# Fitting a minibinder to a loop in an InsJ-like domain

A short loop with two glycines offers a binder few side chains to hold. Much of its surface is polar backbone, which is costly to strip of water unless new hydrogen bonds make up the loss. That was the problem at this site, a loop and its flanking helices in the insertion element IS150 protein InsJ-like helix-turn-helix domain-containing protein from Bacilli.

Target sequence: MSKYSAEFKLKVVKEYQNGTLGYNLLAKKYGMPSSSPIKKWVNLYAHYGEEGLIRKKTKAVYSVHFKLDV

The starting design was a 76-residue minibinder that met the site with two helices.

Starting sequence: PSMIDRILDRMDDMYDNGYEAIIERLLDLIENGGLSDRQKRMLIRYMKRFKKMVIRIKNAHRRMMRRILKKMFRLA

Predicted complex (target, then binder):
Amino acid sequence: MSKYSAEFKLKVVKEYQNGTLGYNLLAKKYGMPSSSPIKKWVNLYAHYGEEGLIRKKTKAVYSVHFKLDV
Amino acid sequence: PSMIDRILDRMDDMYDNGYEAIIERLLDLIENGGLSDRQKRMLIRYMKRFKKMVIRIKNAHRRMMRRILKKMFRLA
Repeated sequence: MSKYSAEFKLKVVKEYQNGTLGYNLLAKKYGMPSSSPIKKWVNLYAHYGEEGLIRKKTKAVYSVHFKLDV
Repeated sequence: PSMIDRILDRMDDMYDNGYEAIIERLLDLIENGGLSDRQKRMLIRYMKRFKKMVIRIKNAHRRMMRRILKKMFRLA
């Protein structure tokens, strides 16, 4: 279970990409005990875009299957 | 993750930590150095370019080092 919302992850990733702060200063800014999650989110975003930060495809697939069964 | 991936991750961390140390000094200069607003904007623009350069070098280095480590461990 993730501690952080997809919105927060995206916010932090965008701030990393558009700003000057490295991972440790960015974690410190948001009161995070470690910068490791930020490194992961930046890599996920680089490879998969926004979808890498949320389970949008899985959630949409579940939604479609549920609607079709009704 | 492989032993090779762990080694490469440590090397990437060296680049990231080096960037952070330099940026901490430059941010202190922005905060405490008596710079004009124009000077601060120029320095921030430089820092963003520098960040992109460090990331590009880190990624190129990771690719080169992966090839070297794979060859070395195959020979061991």

A script chose the replacements, and each trial applied them to the baseline, meaning the best design up to that point. All structures and binding effects described here came from computational prediction, not from experiments. Replaced residues always belong to the binder, and target residues are identified as such.

## Trial 1: E20→D

Grafting E20→D onto the starting design greatly improved its predicted grip on the target. In helix 1, E20 had hydrogen-bonded to the backbone of target Y23, N24 and L25. The shorter aspartate bonded to the backbone of target G22, N24 and L25. Binder N17 gained a hydrogen bond to target N24 and binder I23 settled against target L25, while binder I55 eased away from target Y16.

The first turn of a helix exposes backbone NH groups that suit a carboxylate. Aspartate probably reached them from closer range, drawing its neighbours in. This design became the baseline.

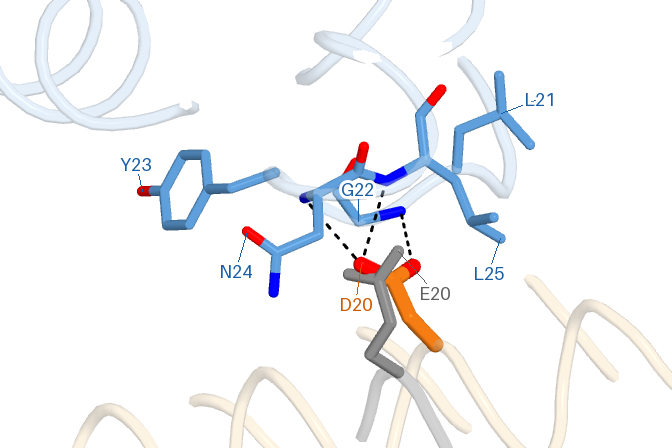
E20→D beside target L21 through L25, with the old side chain in gray, the new one in orange and target residues in blue. Dashes in these pictures mark polar contacts in a single prediction; the text follows the consensus of the predictions, so the two can differ.

## Trial 2: K71→R

Our calculations indicated that K71→R was roughly neutral toward complex formation. This helix 2 replacement preserved the positive charge, and neither side chain made lasting contact with the target. K71 stayed.

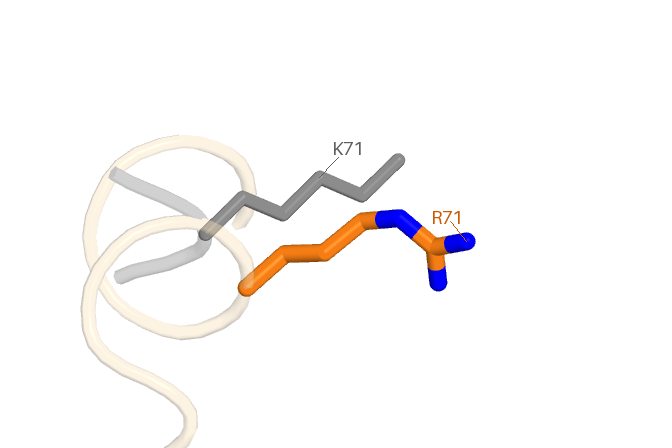
K71→R, with no target residue near enough to draw.

## Trial 3: N17→L, I23→Y and E24→T

The binder bearing N17→L, I23→Y and E24→T was predicted to engage the target far less tightly than the baseline, and was dropped. Along helix 1, N17 had hydrogen-bonded to target N24, I23 and E24 had rested on target L25, and E24 had formed a salt bridge with target K28. The variant could not be placed reliably. Lost polar partners and crowding by tyrosine were both plausible causes.

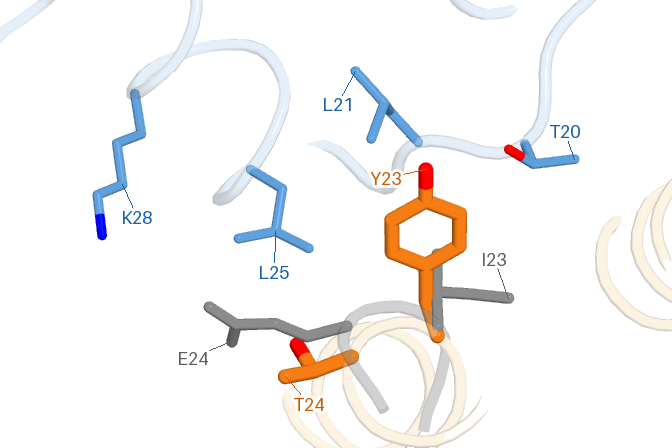
I23→Y and E24→T with target T20, L21, L25 and K28.

## Trial 4: D13→E, E24→D and K48→Q

Adding D13→E, E24→D and K48→Q to the baseline sharply loosened its modelled grip. The salt bridge from D13 to target K39 faded to a glancing contact, and D24 still met target L25 but no longer paired with target K28. In helix 2, K48 had bonded to the backbone of target N18 and lain against target G19 and T20, whereas glutamine only grazed target N18 and T20. The losses may have added up, and the set was discarded.

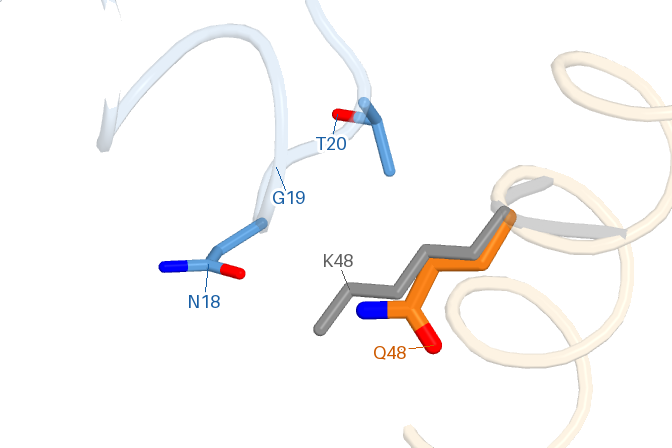
K48→Q with target N18, G19 and T20.

## Trial 5: D5→E

In our calculations, D5→E made little difference to complex formation. Neither acid held a contact with the target from this early position in helix 1, and the baseline was unchanged.

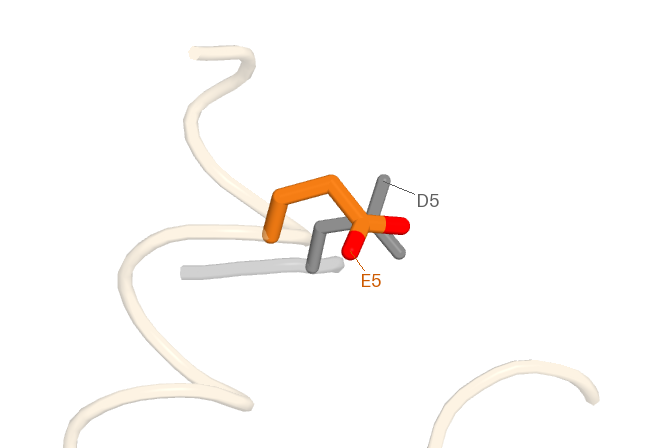
D5→E, with no target residue in drawing range.

## Trial 6: L27→F, M47→Q and K58→Y

With L27→F, M47→Q and K58→Y, the binder was expected to engage the target less tightly than the baseline. Position 27 still only brushed target T20 and L21, Q47 leaned on target T20 as methionine had, and Y58 lost the lysine's faint contact with target Y23. Binder K51 and I55 even gained packing against target T20 and Y16, respectively. The contacts did not readily explain the decline, and nothing was kept.

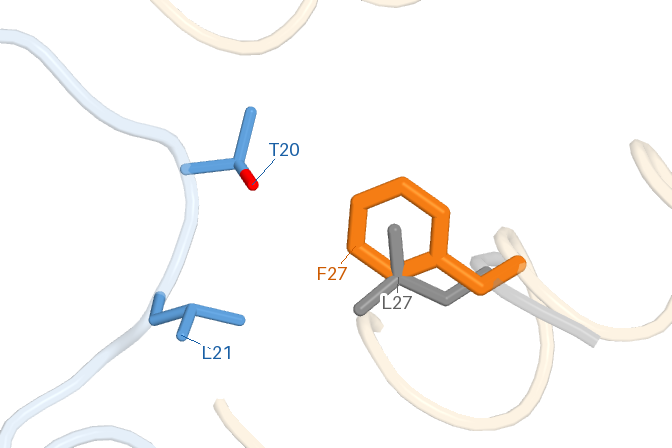
L27→F with target T20 and L21.

## Trial 7: D16→N, K51→R and K58→N

Grafting D16→N, K51→R and K58→N onto the baseline greatly weakened its computed grip. From helix 2, K51 had hydrogen-bonded to the backbone of target Y16, G19 and L21. Arginine lost the bond to target L21, and binder K48 let go of target N18 and T20. N16 stayed against target Y23 and added a bond to its backbone, while N58 lost a light touch on that residue.

Arginine's broad tip may have fitted the loop's carbonyls less well than lysine's compact one, although it was not tested alone. The baseline stood.

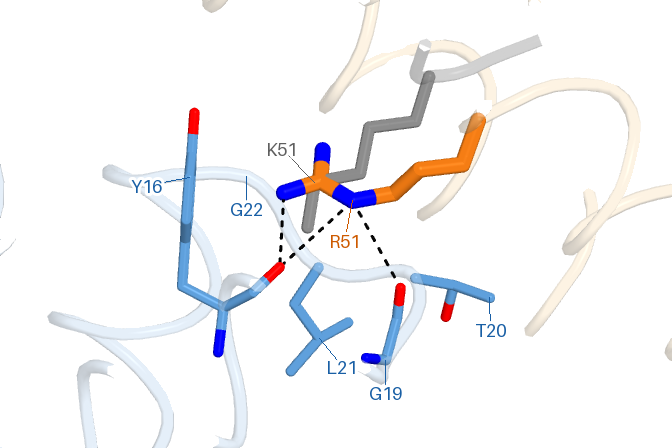
K51→R with target Y16 and G19 through G22.

## Trial 8: I55→Y

Our calculations indicated that I55→Y disfavored complex formation. The isoleucine in helix 2 had skimmed target Y16, and tyrosine skimmed target Y23 instead. The larger ring apparently found no useful packing, so I55 remained.

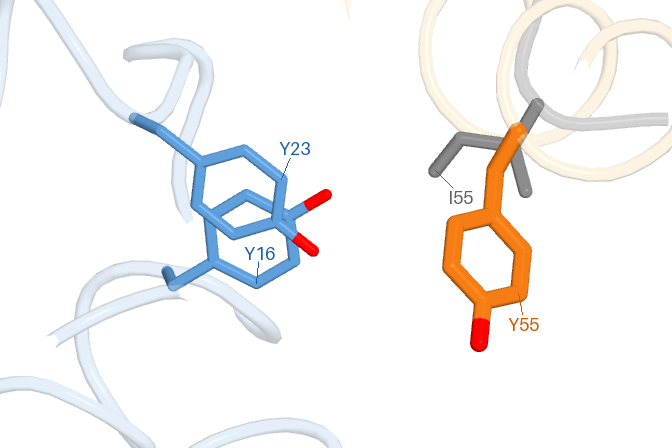
I55→Y with target Y16 and Y23.

## Trial 9: L27→S

The binder bearing L27→S engaged the target less tightly than the baseline in the prediction. Serine lost the light contact that leucine had made from helix 1 with target T20 and L21. Leucine may have sheltered the interface edge or steadied its own helix, and it was retained.

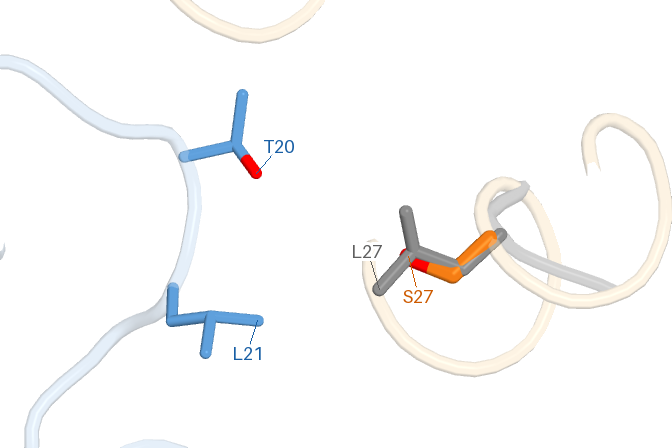
L27→S with target T20 and L21.

## Trial 10: I55→F

Putting I55→F into the baseline loosened its predicted grip. Phenylalanine gave up the marginal contact with target Y16 and found no other. Since tyrosine had also fared worse, the likelier problem was aromatic shape rather than the hydroxyl. I55 stayed again.

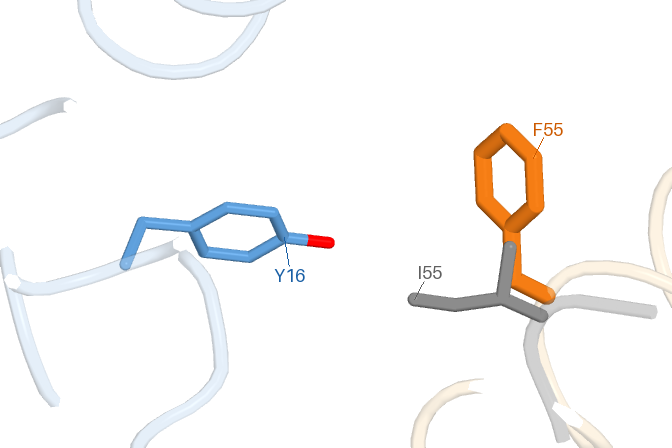
I55→F with target Y16.

## Trial 11: D20→Q, I44→H and K58→W

By our calculations, D20→Q, I44→H and K58→W strongly disfavored complex formation, and they were rejected. No dependable binding arrangement emerged. I44 and K58 had only grazed target T20 and Y23, respectively, whereas D20 had bonded to the backbone at the start of the target helix. Trading that carboxylate for a longer, neutral amide was the leading suspect, though unproven.

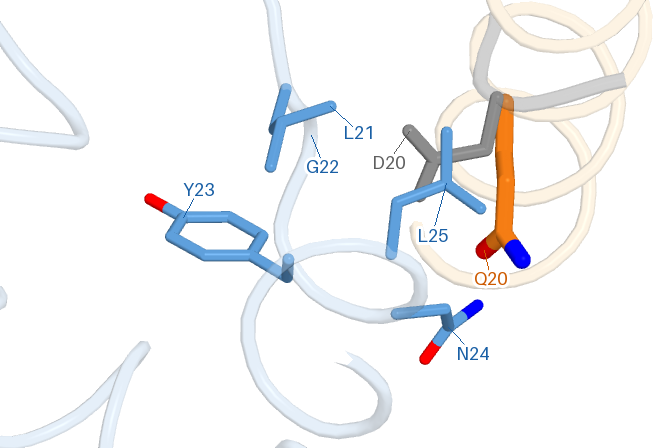
D20→Q laid onto the earlier design's pose, with target L21 through L25.

## Trial 12: D13→E, Y19→W and K48→G

The binder carrying D13→E, Y19→W and K48→G was predicted to hold the target far less tightly than the baseline. In helix 1, Y19 had bonded to the backbone of target T20 and lain against target T20 and G22. Tryptophan lacks its hydroxyl, glycine lacks the side chain that had reached target N18, and glutamate lengthened the partner of target K39. Any of these could have mattered, but the complex was too uncertain to tell. None was kept.

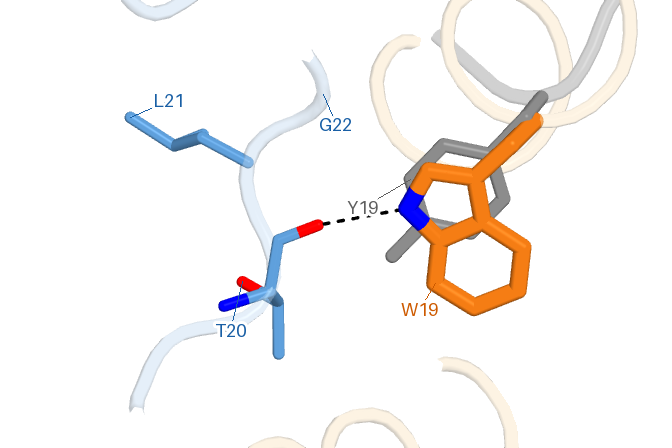
Y19→W with target T20, L21 and G22.

## Trial 13: I23→W

Grafting I23→W onto the baseline severely loosened its modelled grip and left its placement uncertain. Isoleucine had fitted against target L25, in a space probably too small for an indole ring. That reading also agreed with trial 3, which included tyrosine here. I23 stayed.

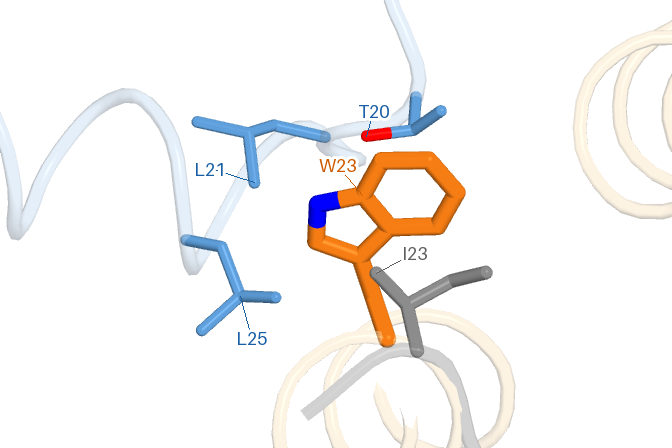
I23→W laid onto the earlier design's pose, with target T20, L21 and L25.

## Trial 14: E24→W

Our calculations indicated that E24→W was about neutral toward complex formation. Tryptophan still rested on target L25 but gave up the salt bridge to target K28. Its larger nonpolar surface may have compensated, or the bridge may have contributed little. The baseline kept E24.

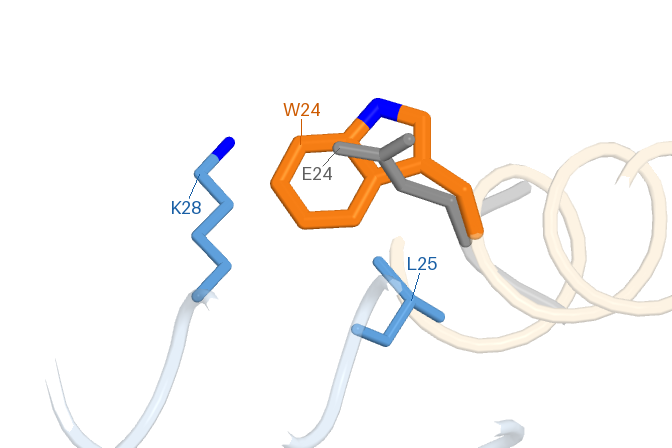
E24→W with target L25 and K28.

## Trial 15: D5→E, E31→K and I68→R

The binder bearing D5→E, E31→K and I68→R was predicted to engage the target more tightly than the baseline. Positions 5 and 31 in helix 1 and 68 in helix 2 had no persistent target contact before or after, so direct contacts did not explain the gain. D5→E had been neutral alone, which pointed toward the other replacements or the combination. All three entered the new baseline.

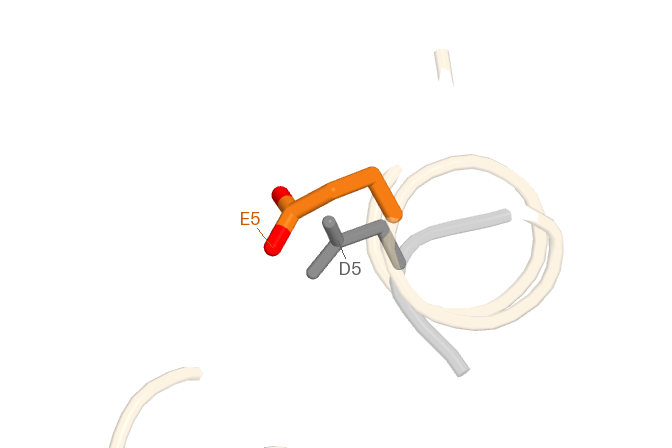
D5→E, with no target residue close enough to show.

## Trial 16: D20→E, K48→L and K51→I

Introducing D20→E, K48→L and K51→I greatly loosened the baseline's predicted grip, and no trustworthy complex emerged. Leucine and isoleucine side chains cannot donate the hydrogen bonds that the lysines had made to the backbone of target Y16, N18, G19 and L21. Glutamate also reversed the replacement favored in trial 1. Both effects probably contributed, and the variant was set aside.

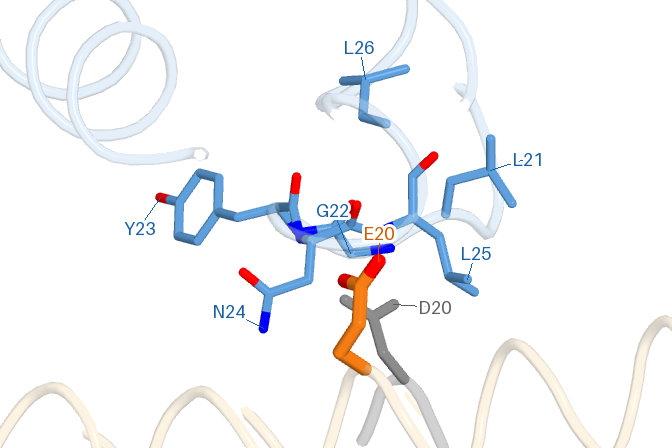
D20→E laid onto the earlier design's pose, with target L21 through L26.

## Trial 17: Y19→I, M47→H and K51→W

Our calculations indicated that Y19→I, M47→H and K51→W strongly disfavored complex formation. The original residues had all pressed against target T20, with Y19 and K51 also bonding to the loop's backbone. None of their successors kept hold of the target, and the binder took up a different position, plausibly because it had lost its anchors on the loop. The baseline was retained.

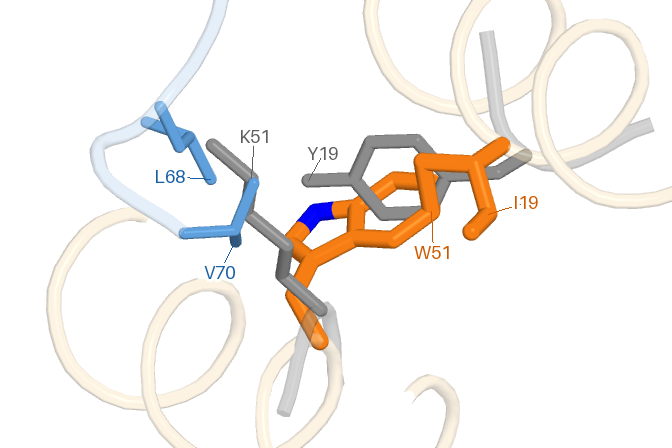
K51→W and Y19→I with target L68 and V70, the old binder laid onto the new pose.

## Trial 18: R74→G

The binder bearing R74→G was computed to engage the target about as tightly as the baseline. Neither residue had a stable target contact from this loop near the binder's end, and R74 stayed.

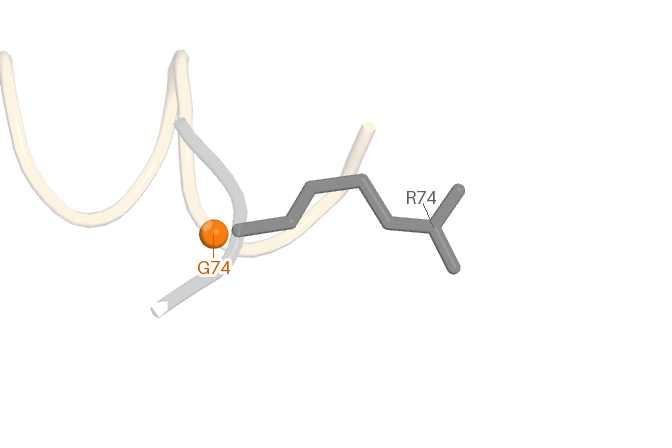
R74→G, with no target residue near enough to draw.

## Trial 19: R38→Y

Grafting R38→Y onto the baseline left its predicted grip essentially unchanged. Neither arginine nor tyrosine settled against the target from this helix 2 position, and the replacement was not adopted.

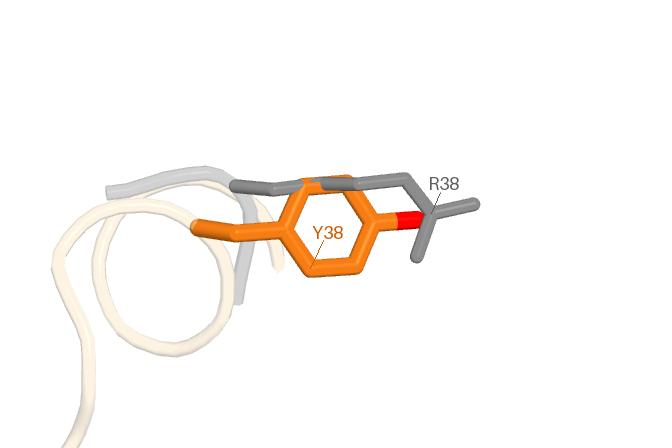
R38→Y, with no target residue in drawing range.

## The final design

The best design came from trial 15 and carried D5→E, E20→D, E31→K and I68→R. Its predicted binding was far better than that of the starting design, and its interface was modelled with confidence.

Final sequence: PSMIERILDRMDDMYDNGYDAIIERLLDLIKNGGLSDRQKRMLIRYMKRFKKMVIRIKNAHRRMMRRRLKKMFRLA

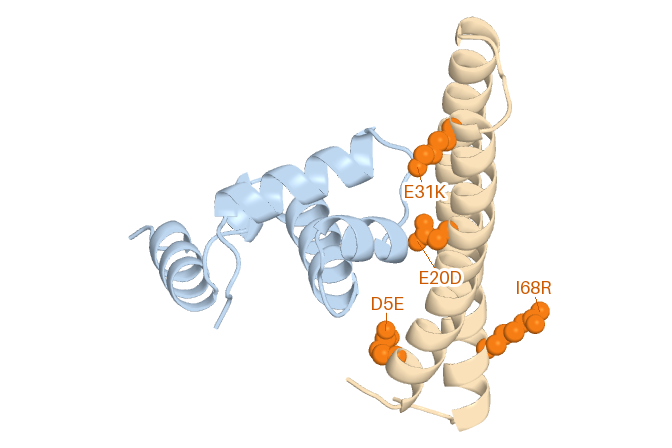
The whole final complex, with the target in pale blue, the binder in pale orange and side chains that differ from the start as orange spheres.

## What this target wants from a binder

The predictions favored side chains that satisfied the target's exposed backbone. The clearest case was a short acid at binder position 20, where aspartate met target G22 through L25 and outperformed glutamate. Binder Y19, K48 and K51 supplied hydrogen-bond donors to the loop and the end of the preceding helix. Every variant that altered them fared far worse, although each carried several replacements.

Around that core, the favored design used moderately sized nonpolar residues: I23 on target L25, M47 on target T20, and L27 and I55 at the margins. Binder N17 bonded to target N24, while binder D13 and D16 paired with target K39. Position 24 was more forgiving, accepting either glutamate or tryptophan against target L25.

The predictions argued against tryptophan at binder position 23, aromatic rings at 55, serine at 27, and combinations that removed or reshaped the side chains bonding to the target's backbone.